A leucine on an exposed helix lay at the centre of the site, flanked by small alanines, an isoleucine and charged side chains. The target was a TfoX/Sxy family protein from Alphaproteobacteria, and the binder was a nanobody. All structures were computed, and every judgement of binding came from a prediction about the interface, with nothing measured.

Target sequence: MSKQKEVPEHVARLRLIAAAKDLEEKRMFGGHSFYRNGNMVCCASKTGMMARVGKEAEAEALKHPHALPFDRTGRRMGGMVDIALEGIKRDDDLLMWVERALAFVSTLPPKEPKKKKDKVA

Starting nanobody: QLQLVESGGGLVQAGGSMRLSCAASGSIINIPMGWHRQAPGKQRELVAAIYLSLTVYDDSVKGRFTISRDNTKNTVYLQMNSLKVEDTAVYYCARYDLNYTGKAYWGQGTQVTVSS

In silico complex, binder last:
């Protein structure tokens, strides 16, 4: 018998933040992705989260503890930072990463028509 | 099912303060809780929410509203300061199922009216 599985705690925390920031959640890239106007802001997995901070902010972002370059299939993807669970354990750190990513993503043109604000429901 | 009852609403002048209470019929320990509001002709929107140590606020209320909880009284509070006419709405207490469905369960609401 299949049962609905509980999401990791950092995903539940991100869902609360996403409601406050009017972000849309989608299940993509093997995890929970959060979007603004069709642009991905961050994505959570079982082991942490990725934040899209932009190429110009990446070097400064990487100075933070537990932040690493985002790398898939041996190829570094510029402007994205992987943060381990330890680096988002504190609520201030989790909020900081979401806000950094949102600050960058908000400078991008929309990819899709705007949607109604998603609320925690 | 956890029952939620809001109180503390009423009429207040702009610039004033008000505290809303949400009494739960059972424990709220480790349960995500929040406040939403619905102005006439508008959709219900998040005002503030609390989950463990995490608090989040809509940008329009940051610095003016504070959400808090008293687990021994199974009560969630919304302290509202520097109230504006645009804060006029029915305020709803919410319990969330963030760990599974992401859905919210609502109280009956309490009216807050801010006069100029």
């Amino acid at each position: 018998m299949s049962k609905q599985k509980e999401v990791p705690e950092h995903v539940a925390r991100l869902r609360l933040i996403a409601a406050a920031k009017d972000l849309e959640e989608k299940r993509m890239f093997g995890g929970h992705s959060f979007y603004r106007n069709g642009n991905m802001v961050c994505c959570a997995s079982k082991t942490g989260m990725m934040a899209r901070v932009g190429k110009e902010a990446e070097a400064e972002a990487l100075k933070h503890p537990h932040a690493l370059p985002f790398d898939r299939t041996g190829r570094r993807m510029g402007g994205m930072v992987d943060i381990a669970l330890e680096g988002i354990k504190r609520d201030d750190d989790l909020l900081m990463w979401v806000e950094r990513a949102l600050a960058f993503v908000s400078t991008l043109p929309p990819k899709e028509p705007k949607k109604k604000k998603d609320k925690v429901a | 099912q956890l029952q939620l009852v809001e109180s503390g609403g009423g009429l207040v002048q702009a610039g004033g303060s008000m505290r809303l209470s949400c009494a739960a019929s059972g424990s709220i320990i480790n349960i995500p809780m929040g406040w939403h509001r619905q102005a006439p002709g508008k959709q219900r929107e998040l005002v503030a929410a609390i989950y463990l140590s995490l608090t989040v606020y809509d940008d329009s209320v940051k610095g003016r509203f504070t959400i808090s909880r008293d687990n021994t009284k199974n009560t969630v509070y919304l302290q509202m300061n520097s109230l504006k006419v645009e804060d006029t709405a029915v305020y709803y207490c919410a319990r969330y199922d963030l760990n599974y469905t992401g859905k919210a369960y609502w109280g009956q609401g309490t009216q807050v009216t801010v006069s100029s």

Residues were numbered sequentially along each chain, without an antibody scheme. The central leucine, target Leu16, faced the binder's CDR2 and CDR3 loops. All edits were in the binder, and each variant was compared with the parent, the best design up to that point.

The first variant combined p.Ser53Thr and p.Ala104Val. Ser53 in CDR2 had hydrogen-bonded to target Asp91, while Ala104 in CDR3 had grazed target Ala121. The pair was expected to hurt binding. No reliable pose emerged, leaving the cause unclear.

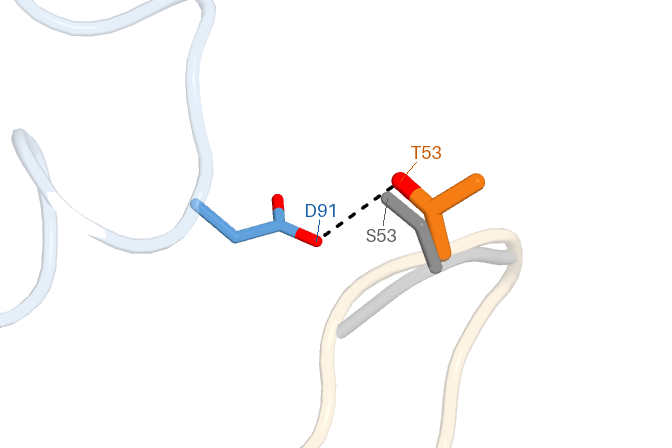
The p.Ser53Thr edit near target Asp91, with the old side chain gray, the new one orange and the target blue. The close-ups each come from a single predicted structure, whose polar contacts are dashed; only those that persist from model to model count as bonds in the text.

Next came p.Leu54Glu with p.Thr101His. Leu54 in CDR2 had nestled among target Arg13, Leu16, Ile17, Asp91 and Leu95, its backbone hydrogen-bonded to Asp91; Thr101 in CDR3 had brushed target Gln4. These edits were expected to hurt greatly. The binder could not be placed confidently, plausibly because a carboxylate would sit among hydrophobic groups and beside an aspartate.

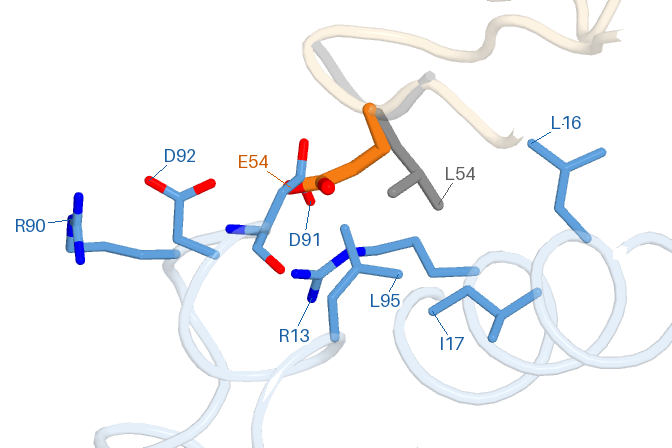
The p.Leu54Glu edit, laid onto the parent's pose, among target Arg13, Leu16, Ile17, Asp91 and Leu95.

The edits p.Ala49Asn and p.Lys103Arg changed a CDR2 contact with target Leu16 and a CDR3 contact with target Ala121, respectively. Together they were expected to hurt severely, and the pose was uncertain. A larger, polar amide may have fitted poorly against the leucine.

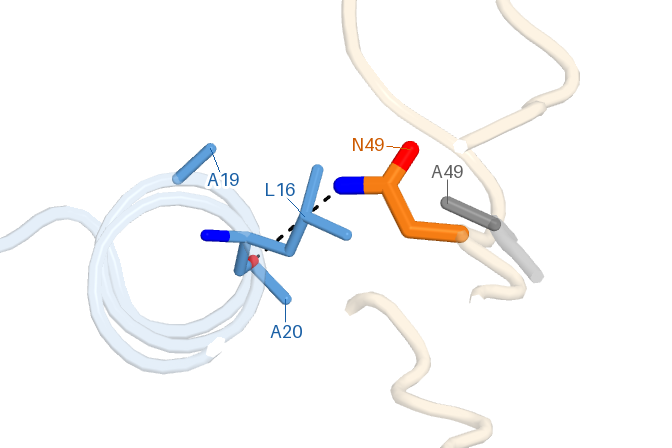
The p.Ala49Asn edit beside target Leu16, Ala19 and Ala20.

Both p.Ala49Tyr and, in CDR3, p.Tyr96Arg replaced residues resting on target Leu16. The combination was expected to hurt badly and gave no dependable complex. Crowding from the new ring or charge beside the leucine could have been responsible.

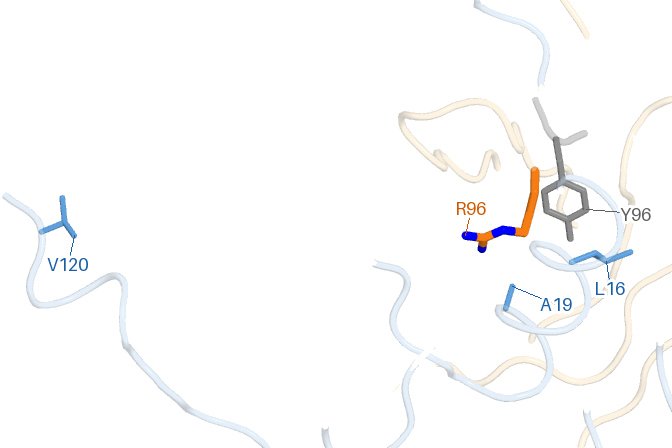
The p.Tyr96Arg edit near target Leu16, Ala19 and Val120.

Another variant paired p.Ser53Thr, at the hydrogen bond to target Asp91, with p.Asn99Thr in CDR3, where the asparagine had bonded backbone to backbone with target Val7. It was expected to help and became the parent. Both bonds persisted, and Thr99 also leaned on target Glu6. That packing may have contributed, although neither edit was tested alone.

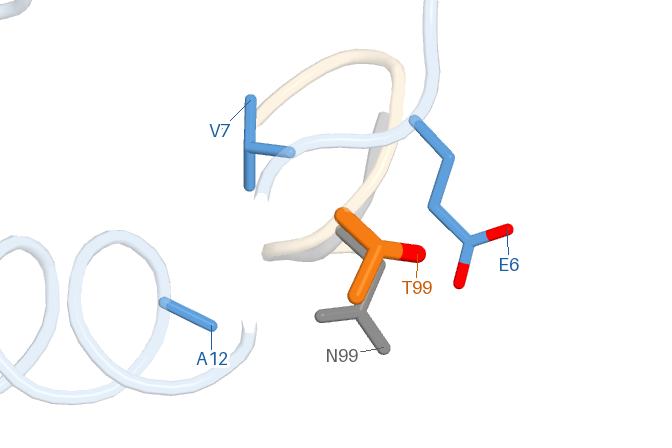
The p.Asn99Thr edit with target Glu6, Val7 and Ala12.

The single edit p.Tyr51Arg replaced a CDR2 ring lying against target Ala12 and Arg13. It was expected to hurt greatly. No trustworthy pose remained, probably because aromatic packing was exchanged for a positive charge next to another.

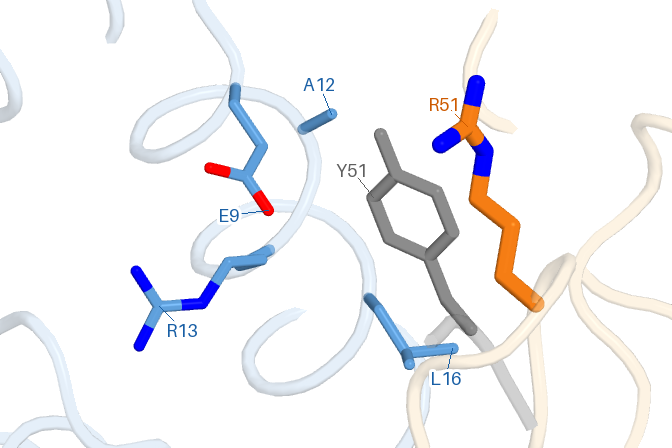
The p.Tyr51Arg edit facing target Glu9, Ala12, Arg13 and Leu16.

The reversion p.Thr53Ser, opposite target Asp91, accompanied p.Leu98Val. Leu98 in CDR3 had touched target Ala12 and Leu16, with a backbone hydrogen bond to Arg15. This variant was expected to hurt severely, and its placement was unresolved. Valine may have been too short to reach the helix, but the serine's share was unknown.

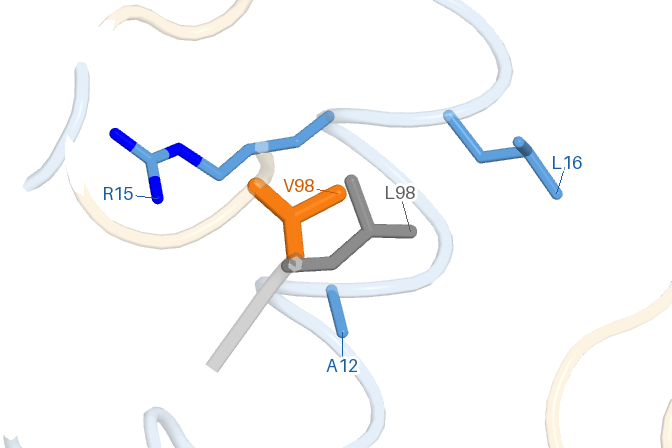
The p.Leu98Val edit beside target Ala12, Arg15 and Leu16.

With p.Tyr100His, CDR3 exchanged a residue that had lain along target Lys5 and Glu6 and hydrogen-bonded to the latter. The edit was expected to make little difference and was not kept. His100 instead made a backbone hydrogen bond to target Arg15, suggesting that the tyrosine's contacts were replaceable.

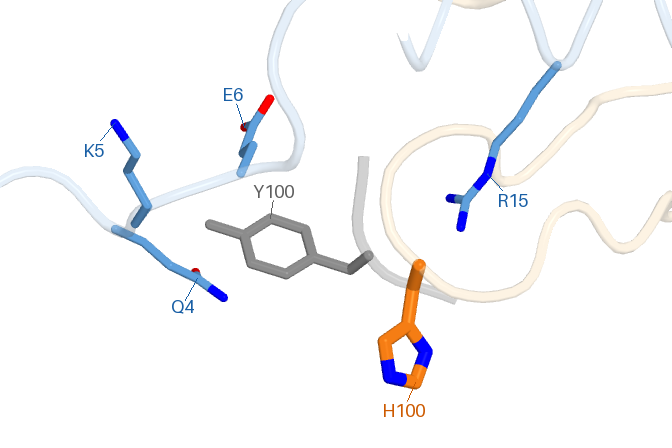
The p.Tyr100His edit with target Gln4, Lys5, Glu6 and Arg15.

The neighbouring edit, p.Thr101Pro, altered a residue that had only skimmed target Gln4. Expected to help, it was carried forward. Pro101 rested on target Arg15, binder Tyr51 reached target Leu16, and binder Thr99 hydrogen-bonded to the backbone of target Lys5. Meanwhile, binder Tyr96 and Leu98 lost their packing against the helix. Proline may have stiffened CDR3 in a shape that outweighed those losses.

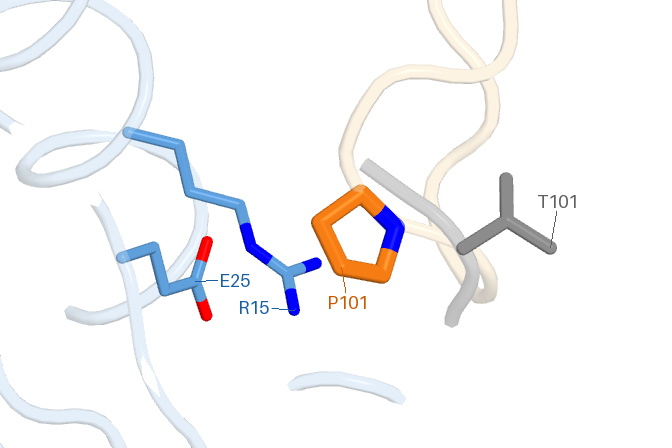
The p.Thr101Pro edit near target Arg15 and Glu25, with the old binder laid onto the new pose.

On this parent, p.Leu54Tyr was combined with p.Tyr100Asn. Leu54 had contacted target Arg13, Leu16, Ile17 and Asp91, whereas Tyr100 no longer had a steady partner. The pair was expected to hurt. The binder adopted another pose, with Tyr54 on target Glu9, Ala12 and Arg13 and Asn100 unengaged. The ring was perhaps too large for the leucine's niche.

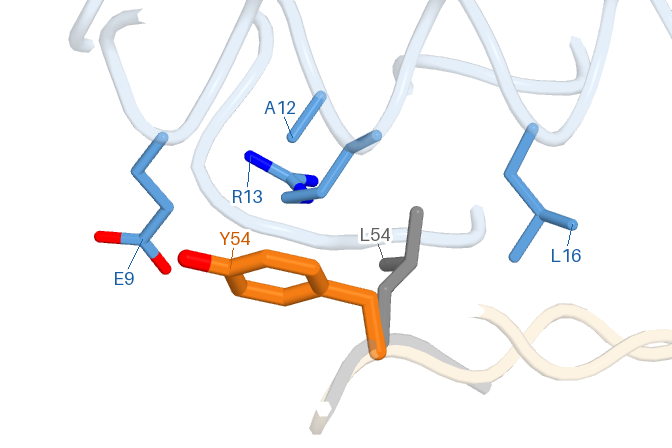
The p.Leu54Tyr edit near target Glu9, Ala12, Arg13 and Leu16, with the old binder laid onto the new pose.

Alone, p.Leu54His replaced the same contact with target Leu16, Ile17 and their neighbours. It was expected to hurt greatly. In a different pose, His54 touched only target Glu9, implying that a polar ring could not stand in for the aliphatic side chain.

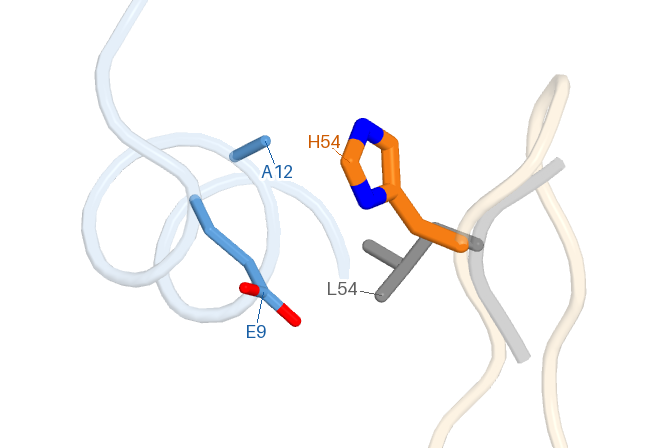
The p.Leu54His edit near target Glu9 and Ala12, with the old binder laid onto the new pose.

The edit p.Val56Gly concerned a CDR2 residue that had covered target Leu16, Ile17 and Ala20. This change was expected to hurt badly, and no convincing pose was found. Glycine presumably left the hydrophobic patch uncovered and may have loosened the backbone.

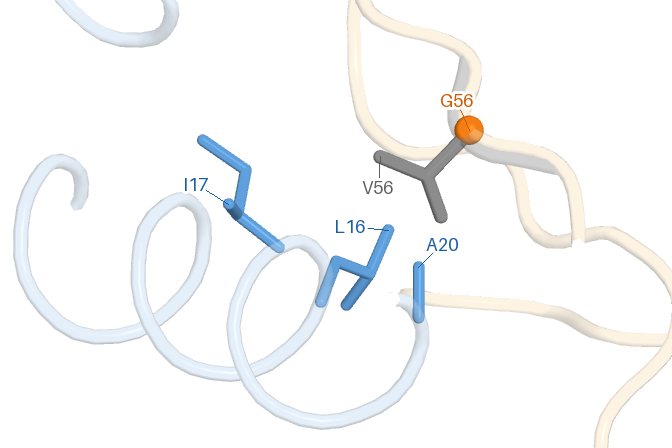
The p.Val56Gly edit, laid onto the parent's pose, opposite target Leu16, Ile17 and Ala20.

A further variant joined p.Leu54Tyr, at the niche beside target Ile17, to p.Thr99Tyr, at the hydrogen bond to the backbone of target Lys5. It was expected to hurt severely. The pose changed, putting Tyr54 on target Glu9, Ala12 and Arg13, while Tyr99 scarcely reached target Arg15. Losing both sets of original contacts probably mattered.

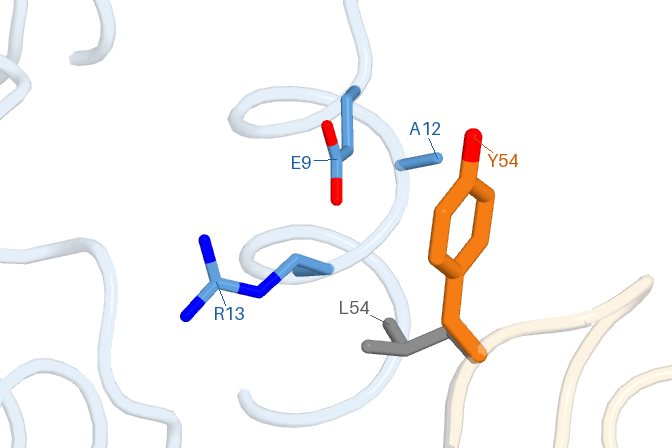
The p.Leu54Tyr edit near target Glu9, Ala12 and Arg13, with the old binder laid onto the new pose.

Within CDR2, p.Thr53Arg and p.Val56Tyr altered the bond to target Asp91 and the packing over target Leu16, Ile17 and Ala20. They were expected to hurt greatly. The binder sat differently, with Arg53 lacking a stable partner and Tyr56 against target Ile17 and Leu95. Either bulky side chain could have displaced the loop.

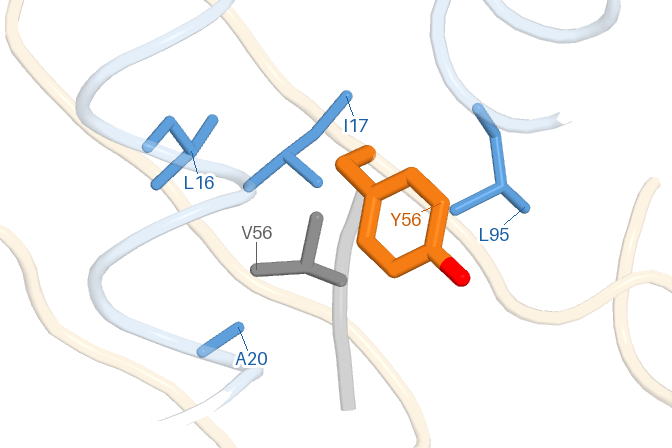
The p.Val56Tyr edit with target Leu16, Ile17, Ala20 and Leu95.

Then p.Ala49Asp was paired with p.Tyr100Leu. Ala49 had abutted target Leu16, and Tyr100 had held no lasting contact. The edits were expected to hurt badly and yielded no reliable complex. Since binder position 100 had tolerated histidine, charge against the target leucine seemed the likelier cause.

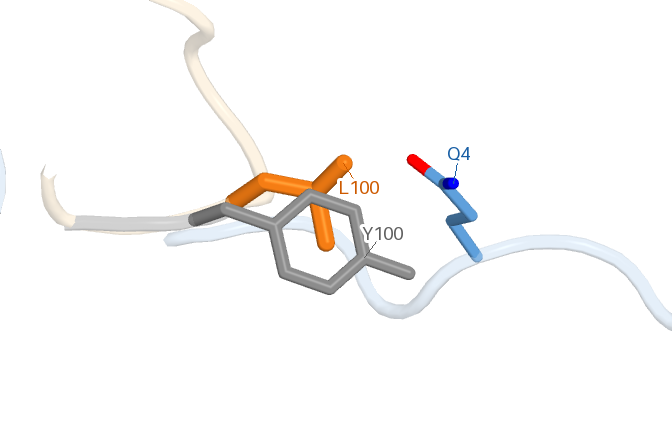
The p.Tyr100Leu edit, laid onto the parent's pose, near target Gln4.

In CDR3, p.Thr99Asn came with p.Gly102Phe. Thr99 had bonded to the backbone of target Lys5, while Gly102 had lacked a consistent partner. This pair was expected to help, and both edits entered the parent. Phe102 lay on target Ala19, and Asn99 touched target Glu6, hydrogen-bonding to the Val7 backbone and, through its own backbone, to Arg15. Binder Tyr96 and Leu98 regained their helix packing as Tyr51 left target Leu16. Broader hydrophobic coverage may have contributed, though the edits were not separated.

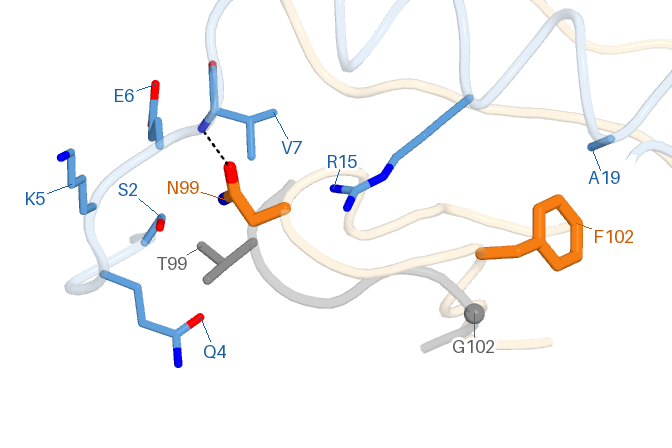
The p.Thr99Asn and p.Gly102Phe edits with target Lys5, Glu6, Val7, Arg15 and Ala19.

The edits p.Leu54Phe and p.Phe102Tyr changed the residues lying, respectively, between target Ile17, Leu95 and their neighbours and on target Ala19. They were expected to hurt severely, with no pose established. This matched the other rings tried at binder position 54, although the added hydroxyl could also have interfered.

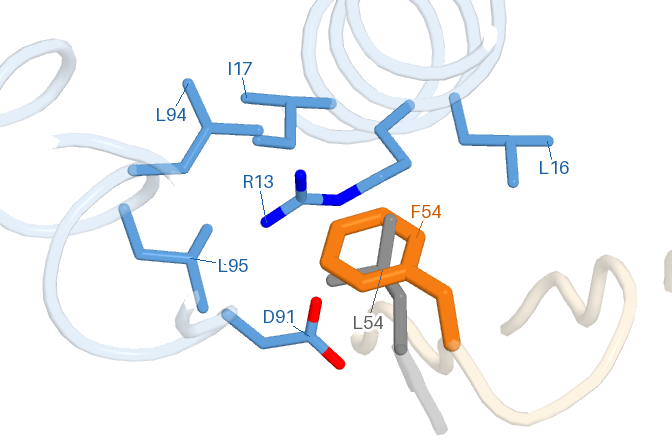
The p.Leu54Phe edit among target Arg13, Leu16, Ile17, Asp91 and Leu95.

With p.Val56Met and p.Phe102Ile, the affected contacts were the valine's with target Leu16, Ile17 and Ala20 and the phenylalanine's with target Ala19. The variant was expected to hurt greatly. The pose shifted: Met56 kept target Leu16 and Ile17 but lost Ala20, and Ile102 met target Ala18, Ala19 and Glu25. Despite some new contacts elsewhere, binder Ala49, Tyr51 and Thr53 parted from target Leu16, Arg13 and Asp91, respectively. Hydrophobicity apparently did not suffice without a matching shape.

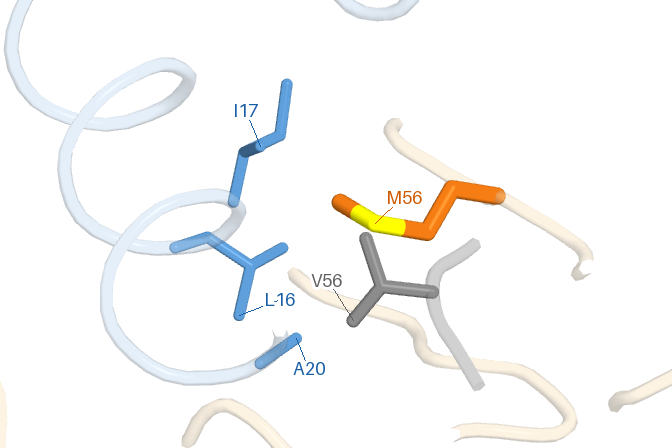
The p.Val56Met edit opposite target Leu16, Ile17 and Ala20.

The best design overall carried p.Ser53Thr, p.Thr101Pro and p.Gly102Phe, with Asn99 restored. Together these edits were expected to help greatly relative to the start, and the interface was predicted with confidence.

Final nanobody: QLQLVESGGGLVQAGGSMRLSCAASGSIINIPMGWHRQAPGKQRELVAAIYLTLTVYDDSVKGRFTISRDNTKNTVYLQMNSLKVEDTAVYYCARYDLNYPFKAYWGQGTQVTVSS

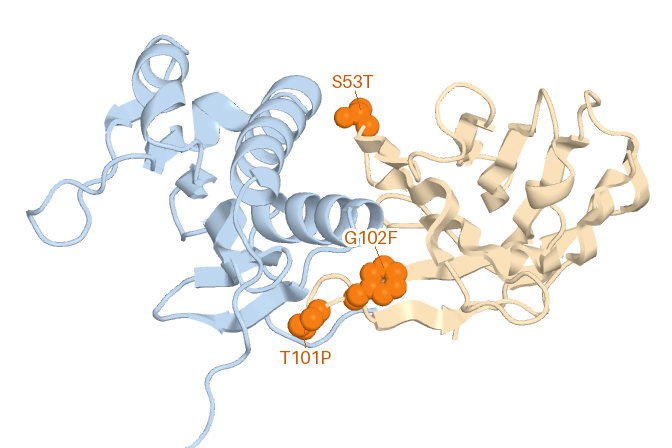
The final complex, with the target pale blue, the binder pale orange and side chains differing from the start as orange spheres.

The predictions favored a closely fitted hydrophobic surface around target Leu16, supplied by binder Ala49, Leu54, Val56, Tyr96 and Leu98. In CDR2 they favored a small residue at 49, an aromatic at 51, a small hydroxyl side chain at 53 for target Asp91, and branched aliphatic residues at 54 and 56. In CDR3 they favored proline at 101 against target Arg15 and, as a pair, asparagine at 99 and phenylalanine at 102, while position 100 appeared more permissive. They disfavored variants with charge at binder positions 49, 51, 54 or 96, rings at 54, or a change of size at 49, 56 or 98, although much of that evidence came from paired edits.